# Designing a minibinder against MraZ

The target is the division/cell wall cluster transcriptional repressor MraZ from Sphingomonas.

Target sequence: MSIDHPFTGYALNAVDAKGRVSVPAPFRELIATRCLVYAAGDASVKDNVLQIGTNEEMDRLLAYDAIAQRQISHDLRESVSDLPAAERRKMVAELGSGDLGATDRVTFDPAGRMVIPPMLREFAGIGEHALFWGTVDYFEIWDPIAAREAFADNLRKRKIVDYLLRERGIAA

Starting minibinder: QSLIEILADSVIYVYQVAYRARRDAAAAAADPDDPDFDDPDFDGPDEYALSAVLQLLKRMMAILQELQ

Structure prediction before any mutation:
């Protein structure tokens, strides 16, 4: 079943000295809606939890809500459904080890604040600002300077980052 | 579109309204000058009531999905 409630939009938020940053209010509302629509009957699903890890290039963080985690797990199992049972288990473990295994569980409070673990901030180069960017099934968290460089070949995305930096007086 | 689907859409809408109300109440209670946001008072009376409404709406959604 396709997910009808995609992560869209972006925000640039300040990160305090403890690594605390607000998850954008629209993203928090979407997480709650997604959990209601797709997991209302499952009391173990929490709508204030993210699994956060780096991508392979370590230039950003990937943030998965409970629904995204379920979808990734389902897609991994489906991708190998034609293999013998023992091989399926081995391949799911190998494929999932990075995408879901190398993530930290992070909670945000009712005001939307979360602490990004120091290791993840170091890996992704996140300093005093974090750029949130919706990518349909999950969202990304970037250092805005790194995002500007990564978005160089996409004029619309680059101009959005440039605007957000200028609006906050951040030199790029 | 079935009656159950119409009710489920209504539950989603009311859930989003209640969620925004709780968010706004939490934001109004937050101290913008507090560098260490620890929330000993997060579930004040209005926020507690809104949390109860959200739980009720979640249970209603589960029931409607079971009826489908």
């Amino acid at each position: 079943m396709s997910i009808d409630h995609p992560f869209t939009g972006y925000a640039l938020n300040a990160v305090d000295a403890k690594g605390r940053v607000s998850v954008p209010a629209p993203f928090r509302e979407l997480i709650a809606t997604r959990c209601l629509v797709y997991a209302a009957g499952d009391a173990s699903v929490k709508d204030n939890v993210l699994q956060i890890g780096t991508n392979e290039e370590m230039d950003r963080l990937l943030a998965y809500d409970a629904i995204a985690q379920r979808q990734i797990s389902h897609d991994l199992r489906e991708s190998v459904s034609d293999l013998p049972a023992a091989e399926r288990r081995k391949m799911v473990a190998e494929l999932g080890s990075g995408d879901l295994g190398a993530t930290d569980r992070v909670t945000f409070d009712p005001a939307g604040r979360m602490v990004i673990p120091p290791m993840l901030r170091e890996f992704a180069g996140i300093g005093e600002h974090a750029l949130f960017w919706g990518t349909v099934d999950y969202f990304e968290i970037w250092d805005p300077i790194a995002a500007r460089e990564a978005f160089a070949d996409n004029l619309r995305k680059r101009k959005i980052v440039d605007y957000l930096l200028r609006e906050r007086g951040i030199a790029a | 579109q079935s009656l159950i689907e119409i009710l489920a859409d209504s539950v989603i809408y009311v859930y989003q309204v209640a969620y925004r109300a709780r968010r706004d109440a939490a934001a109004a209670a937050a101290d913008p000058d507090d560098p260490d946001f620890d929330d000993p008072d997060f579930d004040g009376p209005d926020e507690y009531a809104l949390s109860a409404v959200l739980q009720l709406l979640k249970r209603m959604m589960a029931i409607l999905q079971e009826l489908q």

All structures and outcomes here are computed rather than measured, and each change in binding reflects how a structure prediction model rates that variant's interface.

## 1. Y19->H

What happens if Y19, in the binder's first helix, becomes a smaller aromatic residue? Predicted binding is reduced. The tyrosine lies against target R28, E29 and A32 and hydrogen-bonds to the backbone of R28, whereas histidine keeps only the contact with A32.

New contacts appear elsewhere, from binder A26 to target A111 and from binder F37 to target R20, but they do not make up the difference. The smaller ring probably covers too little of the target's helix. The starting design remains the running best.

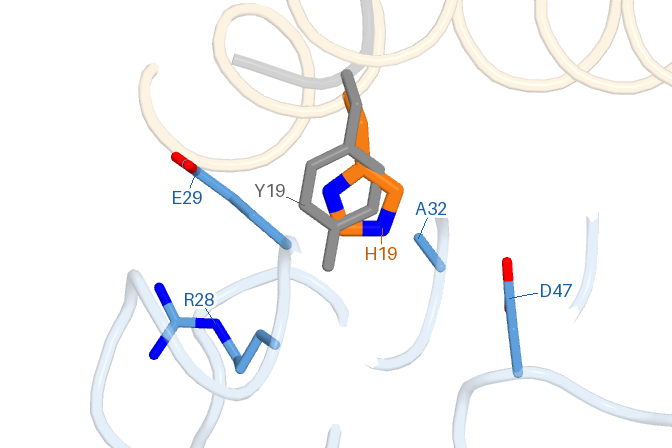
Y19->H beside target R28, E29, A32 and D47, with the old side chain in gray, the new one in orange and the target's residues in blue. Here and below, any dashes link polar atoms that lie close in one sampled model; the text goes by what most predictions agree on, which may be fewer bonds.

## 2. D24->R

Does it matter if the charge at binder position 24, also in the first helix, is reversed? With D24->R, predicted affinity increases. Neither the aspartate nor the arginine keeps a lasting contact with the target, though the binder shifts its pose.

The contacts do not explain the gain, which may come indirectly from the altered charge or placement of the helix. R24 is carried forward in the new running best.

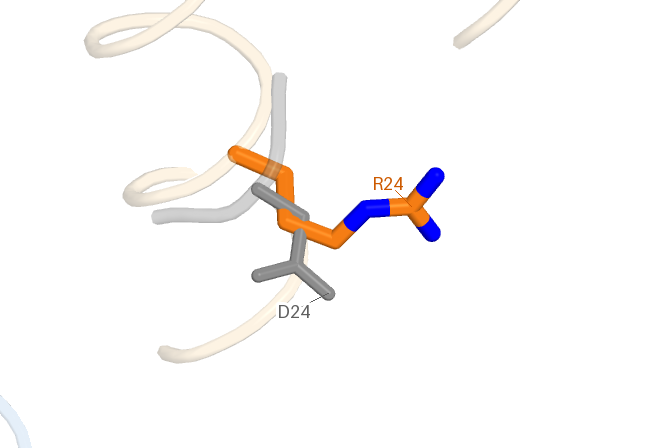
D24->R, with no target residue near enough to be drawn.

## 3. Y19->R

Can a long, positively charged side chain stand in for the binder's Y19? Y19->R is expected to give a much weaker binder. The model can no longer place it on the target with confidence, so there are no new contacts to trust.

Arginine gives up the broad ring that rests on target R28, E29 and A32, and it may also bring positive charge too near R28. The running best keeps its tyrosine.

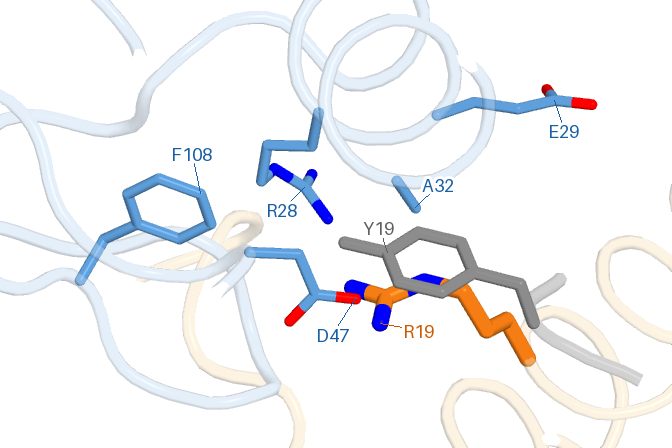
Y19->R, with the variant laid onto the earlier design's pose, near target R28, E29, A32, D47 and F108.

## 4. R20->L

What if the next binder residue, R20, becomes a hydrophobic leucine? Predicted affinity decreases sharply. The arginine lies along target E29 and forms a salt bridge with it, while the leucine variant finds no convincing binding position.

Leucine suits a helix but cannot pair with a carboxylate, so the charge pair is probably an important anchor. R20 stays.

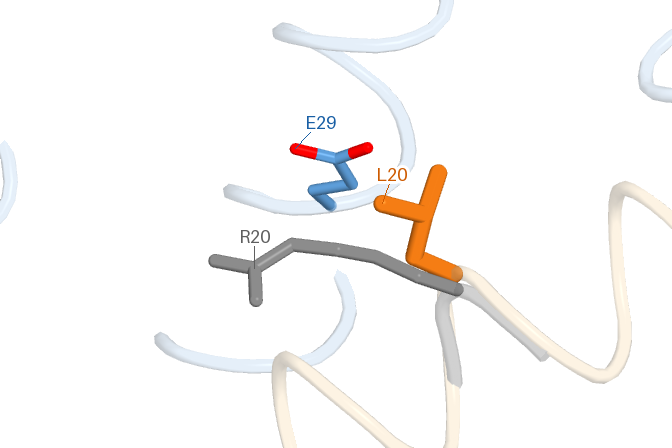
R20->L next to target E29.

## 5. L57->F

How does the binder's second helix take a bulkier residue in place of L57? The change is predicted to be very harmful. The leucine only grazes target L36, yet with phenylalanine the arrangement of the complex becomes uncertain.

So slight a contact hardly accounts for so large a loss. L57 may help the binder's own helices fit together, in a space that a rigid ring would disturb. The leucine is kept.

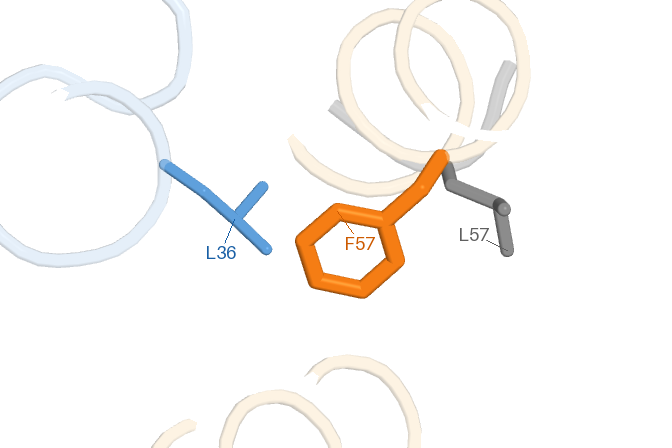
L57->F near target L36.

## 6. R23->Q

What follows when R23, in the binder's first helix, becomes a neutral glutamine? Predicted binding is greatly improved. The arginine rests against target A25 and R28, which puts two positive charges close together. Glutamine touches the same residues and adds a hydrogen bond to R28, so a likely repulsion gives way to an attraction.

The gain comes despite the loss of hydrogen bonds from binder Y15 to target D47 and from binder Y19 to the backbone of target R28. That suggests the tyrosines matter more for their rings than for those bonds. The running best now carries both Q23 and R24.

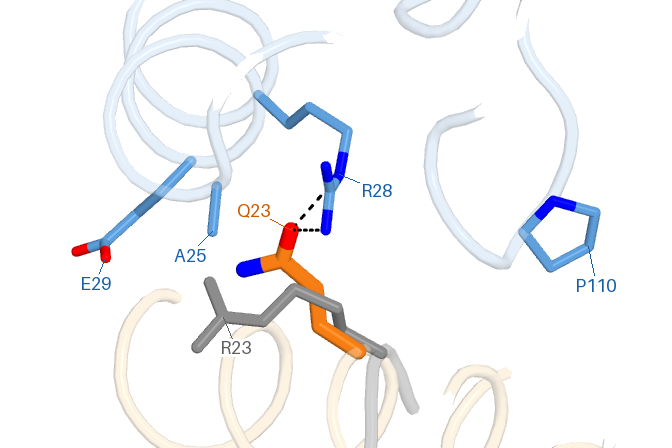
R23->Q among target A25, R28, E29 and P110.

## 7. Y15->A

What is the effect of trimming Y15, in the binder's first helix, to alanine? This variant is expected to be a weaker binder. The tyrosine covers target A32 and L36, while alanine scarcely reaches L36. Binder Q23 also loses touch with target A25, and binder K58 with target L36.

A methyl group is probably too small to bury this hydrophobic patch. Y15 remains in the running best.

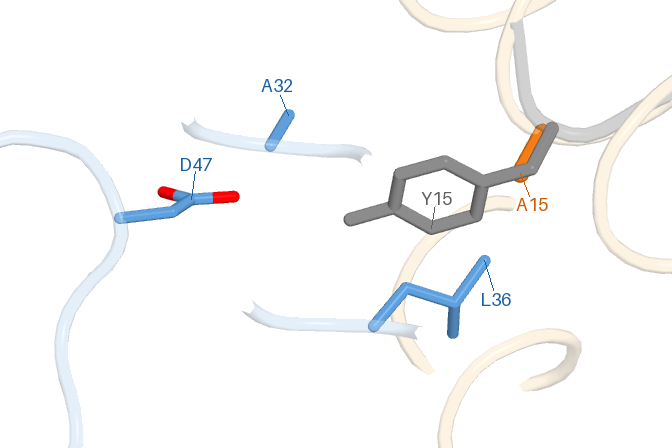
Y15->A with target A32, L36 and D47.

## 8. P35->A

Does it make a difference if P35, in the binder's loop, becomes a more flexible alanine? Predicted binding is essentially unchanged. Neither residue has a stable contact with the target.

Binder Q23 slips away from target A25 at no clear cost, so that contact seems dispensable. With nothing gained, the running best keeps P35.

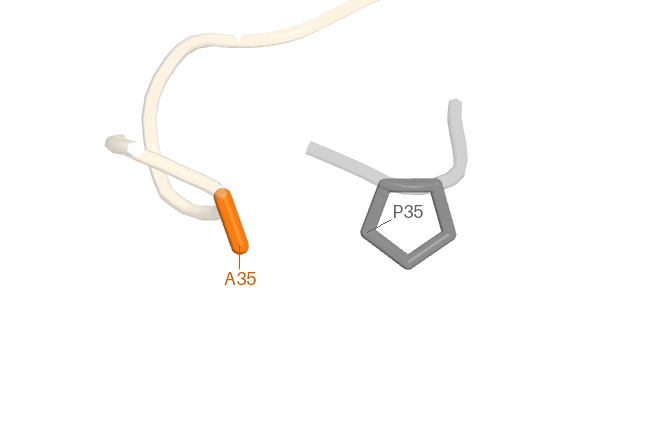
P35->A, with the old binder laid onto the new pose and no target residue close enough to show.

## 9. Y19->K

How does lysine fare at binder position 19? Y19->K brings a large decrease in predicted affinity. Lysine still touches target A32 and forms a new salt bridge with target D47, but it gives up the tyrosine's contacts with R28 and E29. The contact between binder Q23 and target A25 also disappears.

A new salt bridge need not repay lost packing. Taken together, histidine, arginine and lysine suggest that this site wants a large, uncharged ring, and Y19 is retained.

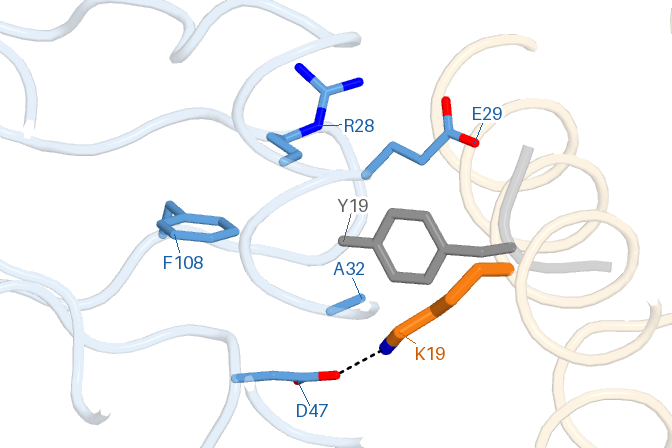
Y19->K amid target R28, E29, A32, D47 and F108.

## 10. P40->T

What about a small polar threonine in place of the binder's loop residue P40? The change is predicted to be harmless, though no help either. Position 40 makes no sustained contact with the target before or after.

Once more binder Q23 parts from target A25 with little consequence. The running best stays as it is.

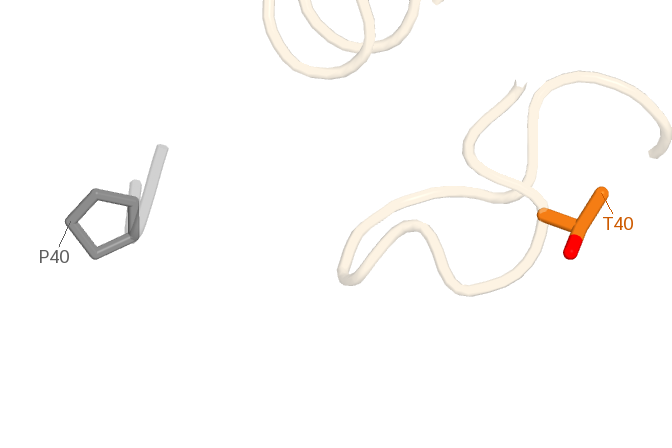
P40->T, with the old binder laid onto the new pose and no target residue within drawing range.

## 11. G44->A

Does adding a methyl group to G44, further along the binder's loop, have an effect? Predicted affinity holds about level. Neither glycine nor alanine engages the target in a lasting way.

Glycine permits backbone angles that other residues resist, but that freedom does not appear to be needed here. The change is not carried forward.

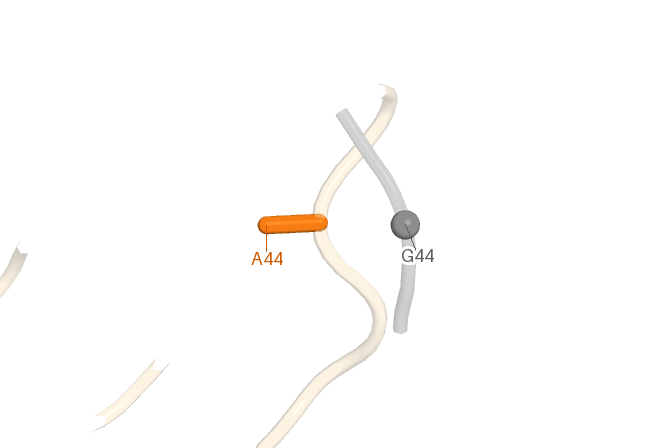
G44->A, which has no target residue near enough to draw.

## 12. A30->F

What does a large aromatic residue do in place of A30, late in the binder's first helix? Predicted binding stays about the same. Alanine only brushes target A111 and R113, whereas phenylalanine settles against R113.

An aromatic ring can pair well with arginine, but this contact lies at the rim of the interface and may be too exposed to add much. A30 is kept.

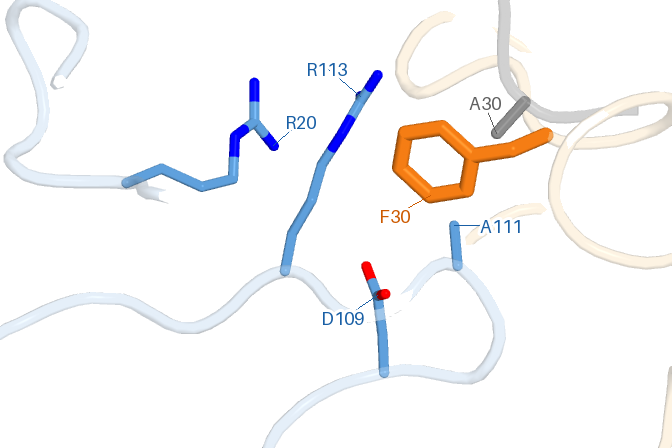
A30->F near target R20, D109, A111 and R113.

## 13. K58->M

What happens when K58, in the binder's second helix, becomes an uncharged methionine? The variant is expected to bind about as well as the running best. Both side chains lie against target L36 and A40.

Lysine probably makes these contacts through its hydrocarbon stem, which methionine can mimic, and its charge seems to matter little. The running best keeps K58.

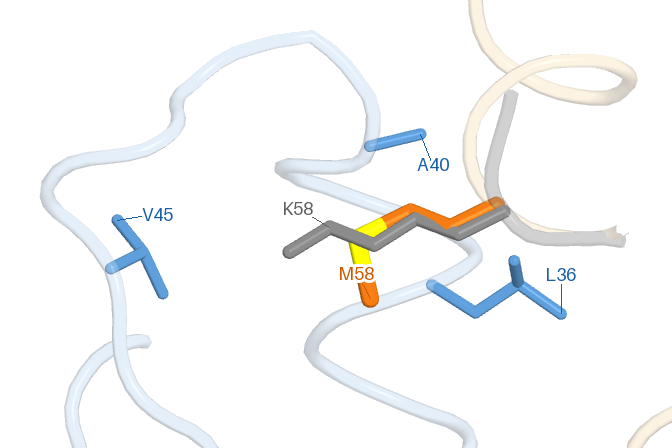
K58->M beside target L36, A40 and V45.

## 14. Q23->F

How does phenylalanine compare with glutamine at binder position 23? Q23->F is predicted to be harmful. The ring keeps contact with target R28 and reaches A111, but it leaves A25 and cannot form the hydrogen bond to R28.

Since other variants lose the A25 contact harmlessly, the hydrogen bond is the likelier cause. Arginine, glutamine and phenylalanine together point to a preference for a neutral hydrogen-bond acceptor beside R28. Q23 stays.

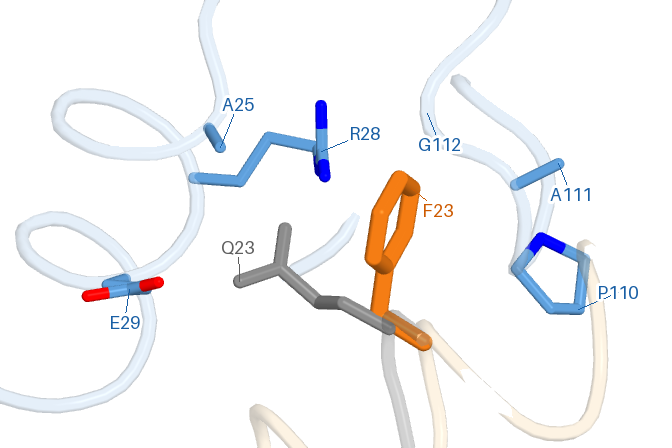
Q23->F surrounded by target A25, R28, E29, P110, A111 and G112.

## 15. L57->K

Can binder position 57 take a flexible, positively charged lysine? Predicted binding is severely reduced. Where the leucine design sits in a defined position, lightly touching target L36, this variant has no reliable pose.

If L57 is partly buried within the binder, a charge there would be costly, although the target contacts cannot confirm this. The running best is unaltered.

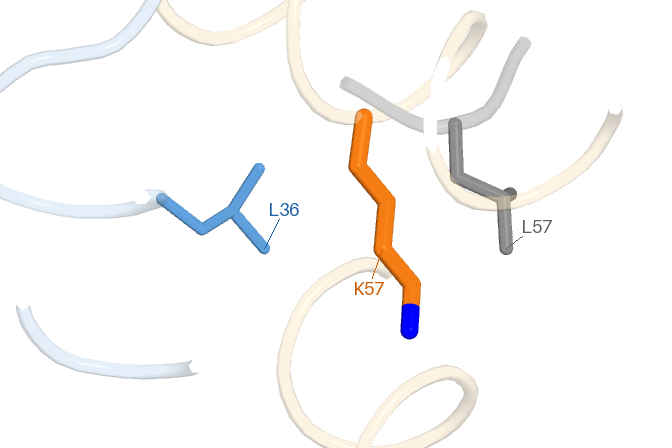
L57->K close to target L36.

## 16. L57->E

And what of a negative charge at the same binder position? L57->E is expected to make a far weaker binder. Again the model cannot settle on how the two proteins meet.

A ring and charges of both signs all fare badly in place of a leucine that hardly meets target L36. The simplest inference is that the binder needs leucine's shape and hydrophobicity to hold its helices in place, and L57 is retained.

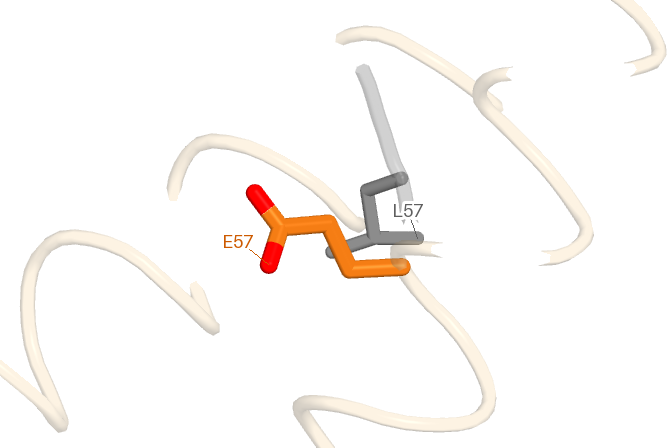
L57->E, with no target residue close enough to appear.

## 17. Q16->N

What if Q16, in the binder's first helix, is shortened by one methylene group? Predicted affinity decreases. Asparagine preserves the hydrogen bond to target T33 but loses glutamine's contact with target E29.

Elsewhere, binder Q23 gains a hydrogen bond to E29 while leaving target A25, and binder D34 forms a salt bridge with target R113. These additions do not compensate, so glutamine's reach probably matters along with its amide. The running best keeps Q16.

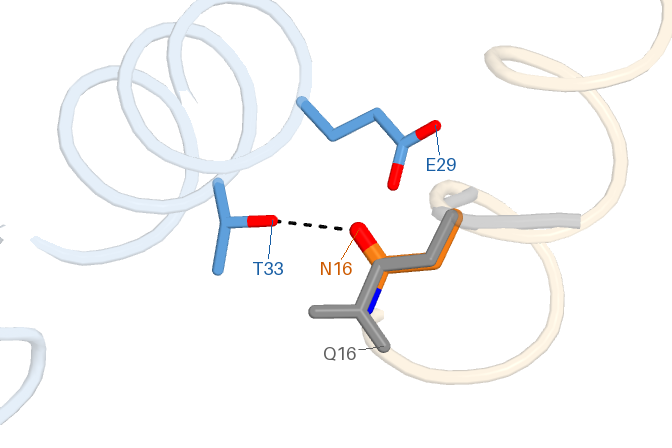
Q16->N with target E29 and T33.

## 18. P40->A

How does alanine do in place of the binder's P40? Predicted binding shows no real change. Like proline and threonine, alanine has no persistent target contact here.

This loop position appears tolerant, at least of small side chains. The change is not adopted.

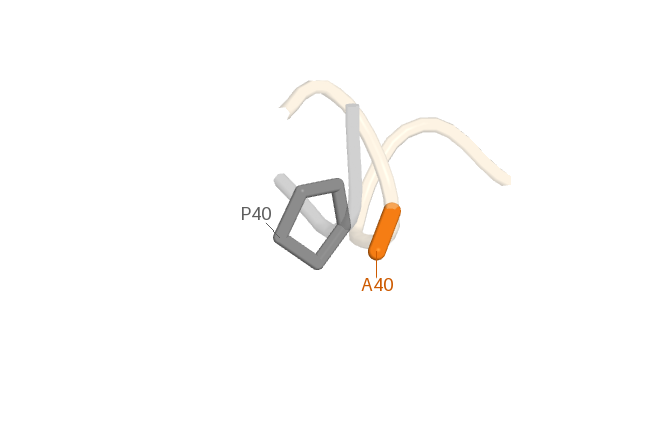
P40->A, with no target residue in range to be shown.

## What MraZ wants from a binder

The best design overall carries D24->R/R23->Q. It has a confidently modelled interface and is predicted to bind much more strongly than the starting design.

Final sequence: QSLIEILADSVIYVYQVAYRARQRAAAAAADPDDPDFDDPDFDGPDEYALSAVLQLLKRMMAILQELQ

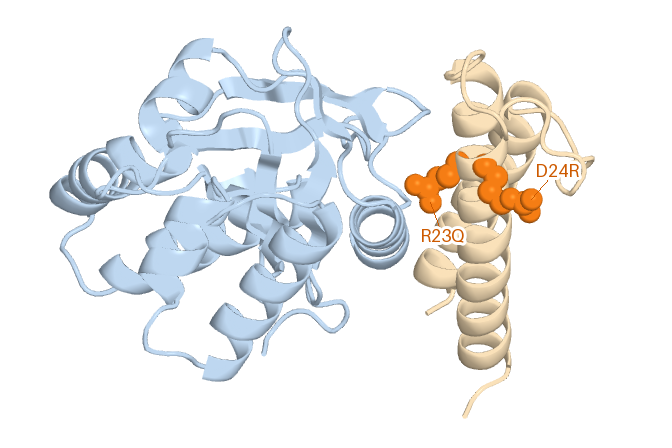
The whole final complex, with the target in pale blue, the binder in pale orange and the side chains that differ from the start as orange spheres.

The predictions favor a binder whose first helix follows the target's helical surface from A25 to V37. They favor large aromatic residues at binder positions 15 and 19, with Y15 covering target A32 and L36, and Y19 covering R28, E29 and A32. Around these rings they favor well-matched polar residues: Q16 reaching target E29 and T33, R20 pairing with E29, and a neutral Q23 hydrogen-bonding to R28. They also prefer arginine to aspartate at binder position 24, for reasons the contacts do not reveal.

On the binder's second helix, lysine and methionine serve equally at position 58, against target L36 and A40. The rest of the modelled interface was not varied, so its preferences are untested. There, binder I12 meets target L36 and V37, A26 meets P110, M61 meets L36 and A40, A62 meets A40, and Q65 hydrogen-bonds to the backbone of V37.

The changes tried at binder positions 30, 35, 40 and 44 offer no predicted gain. The predictions argue against shrinking Y15, Q16 or Y19, removing the R20 salt bridge, placing a positive charge at position 19 or 23, or putting phenylalanine at 23. They also strongly disfavor a ring or a charge in place of L57, despite its slight contact with the target.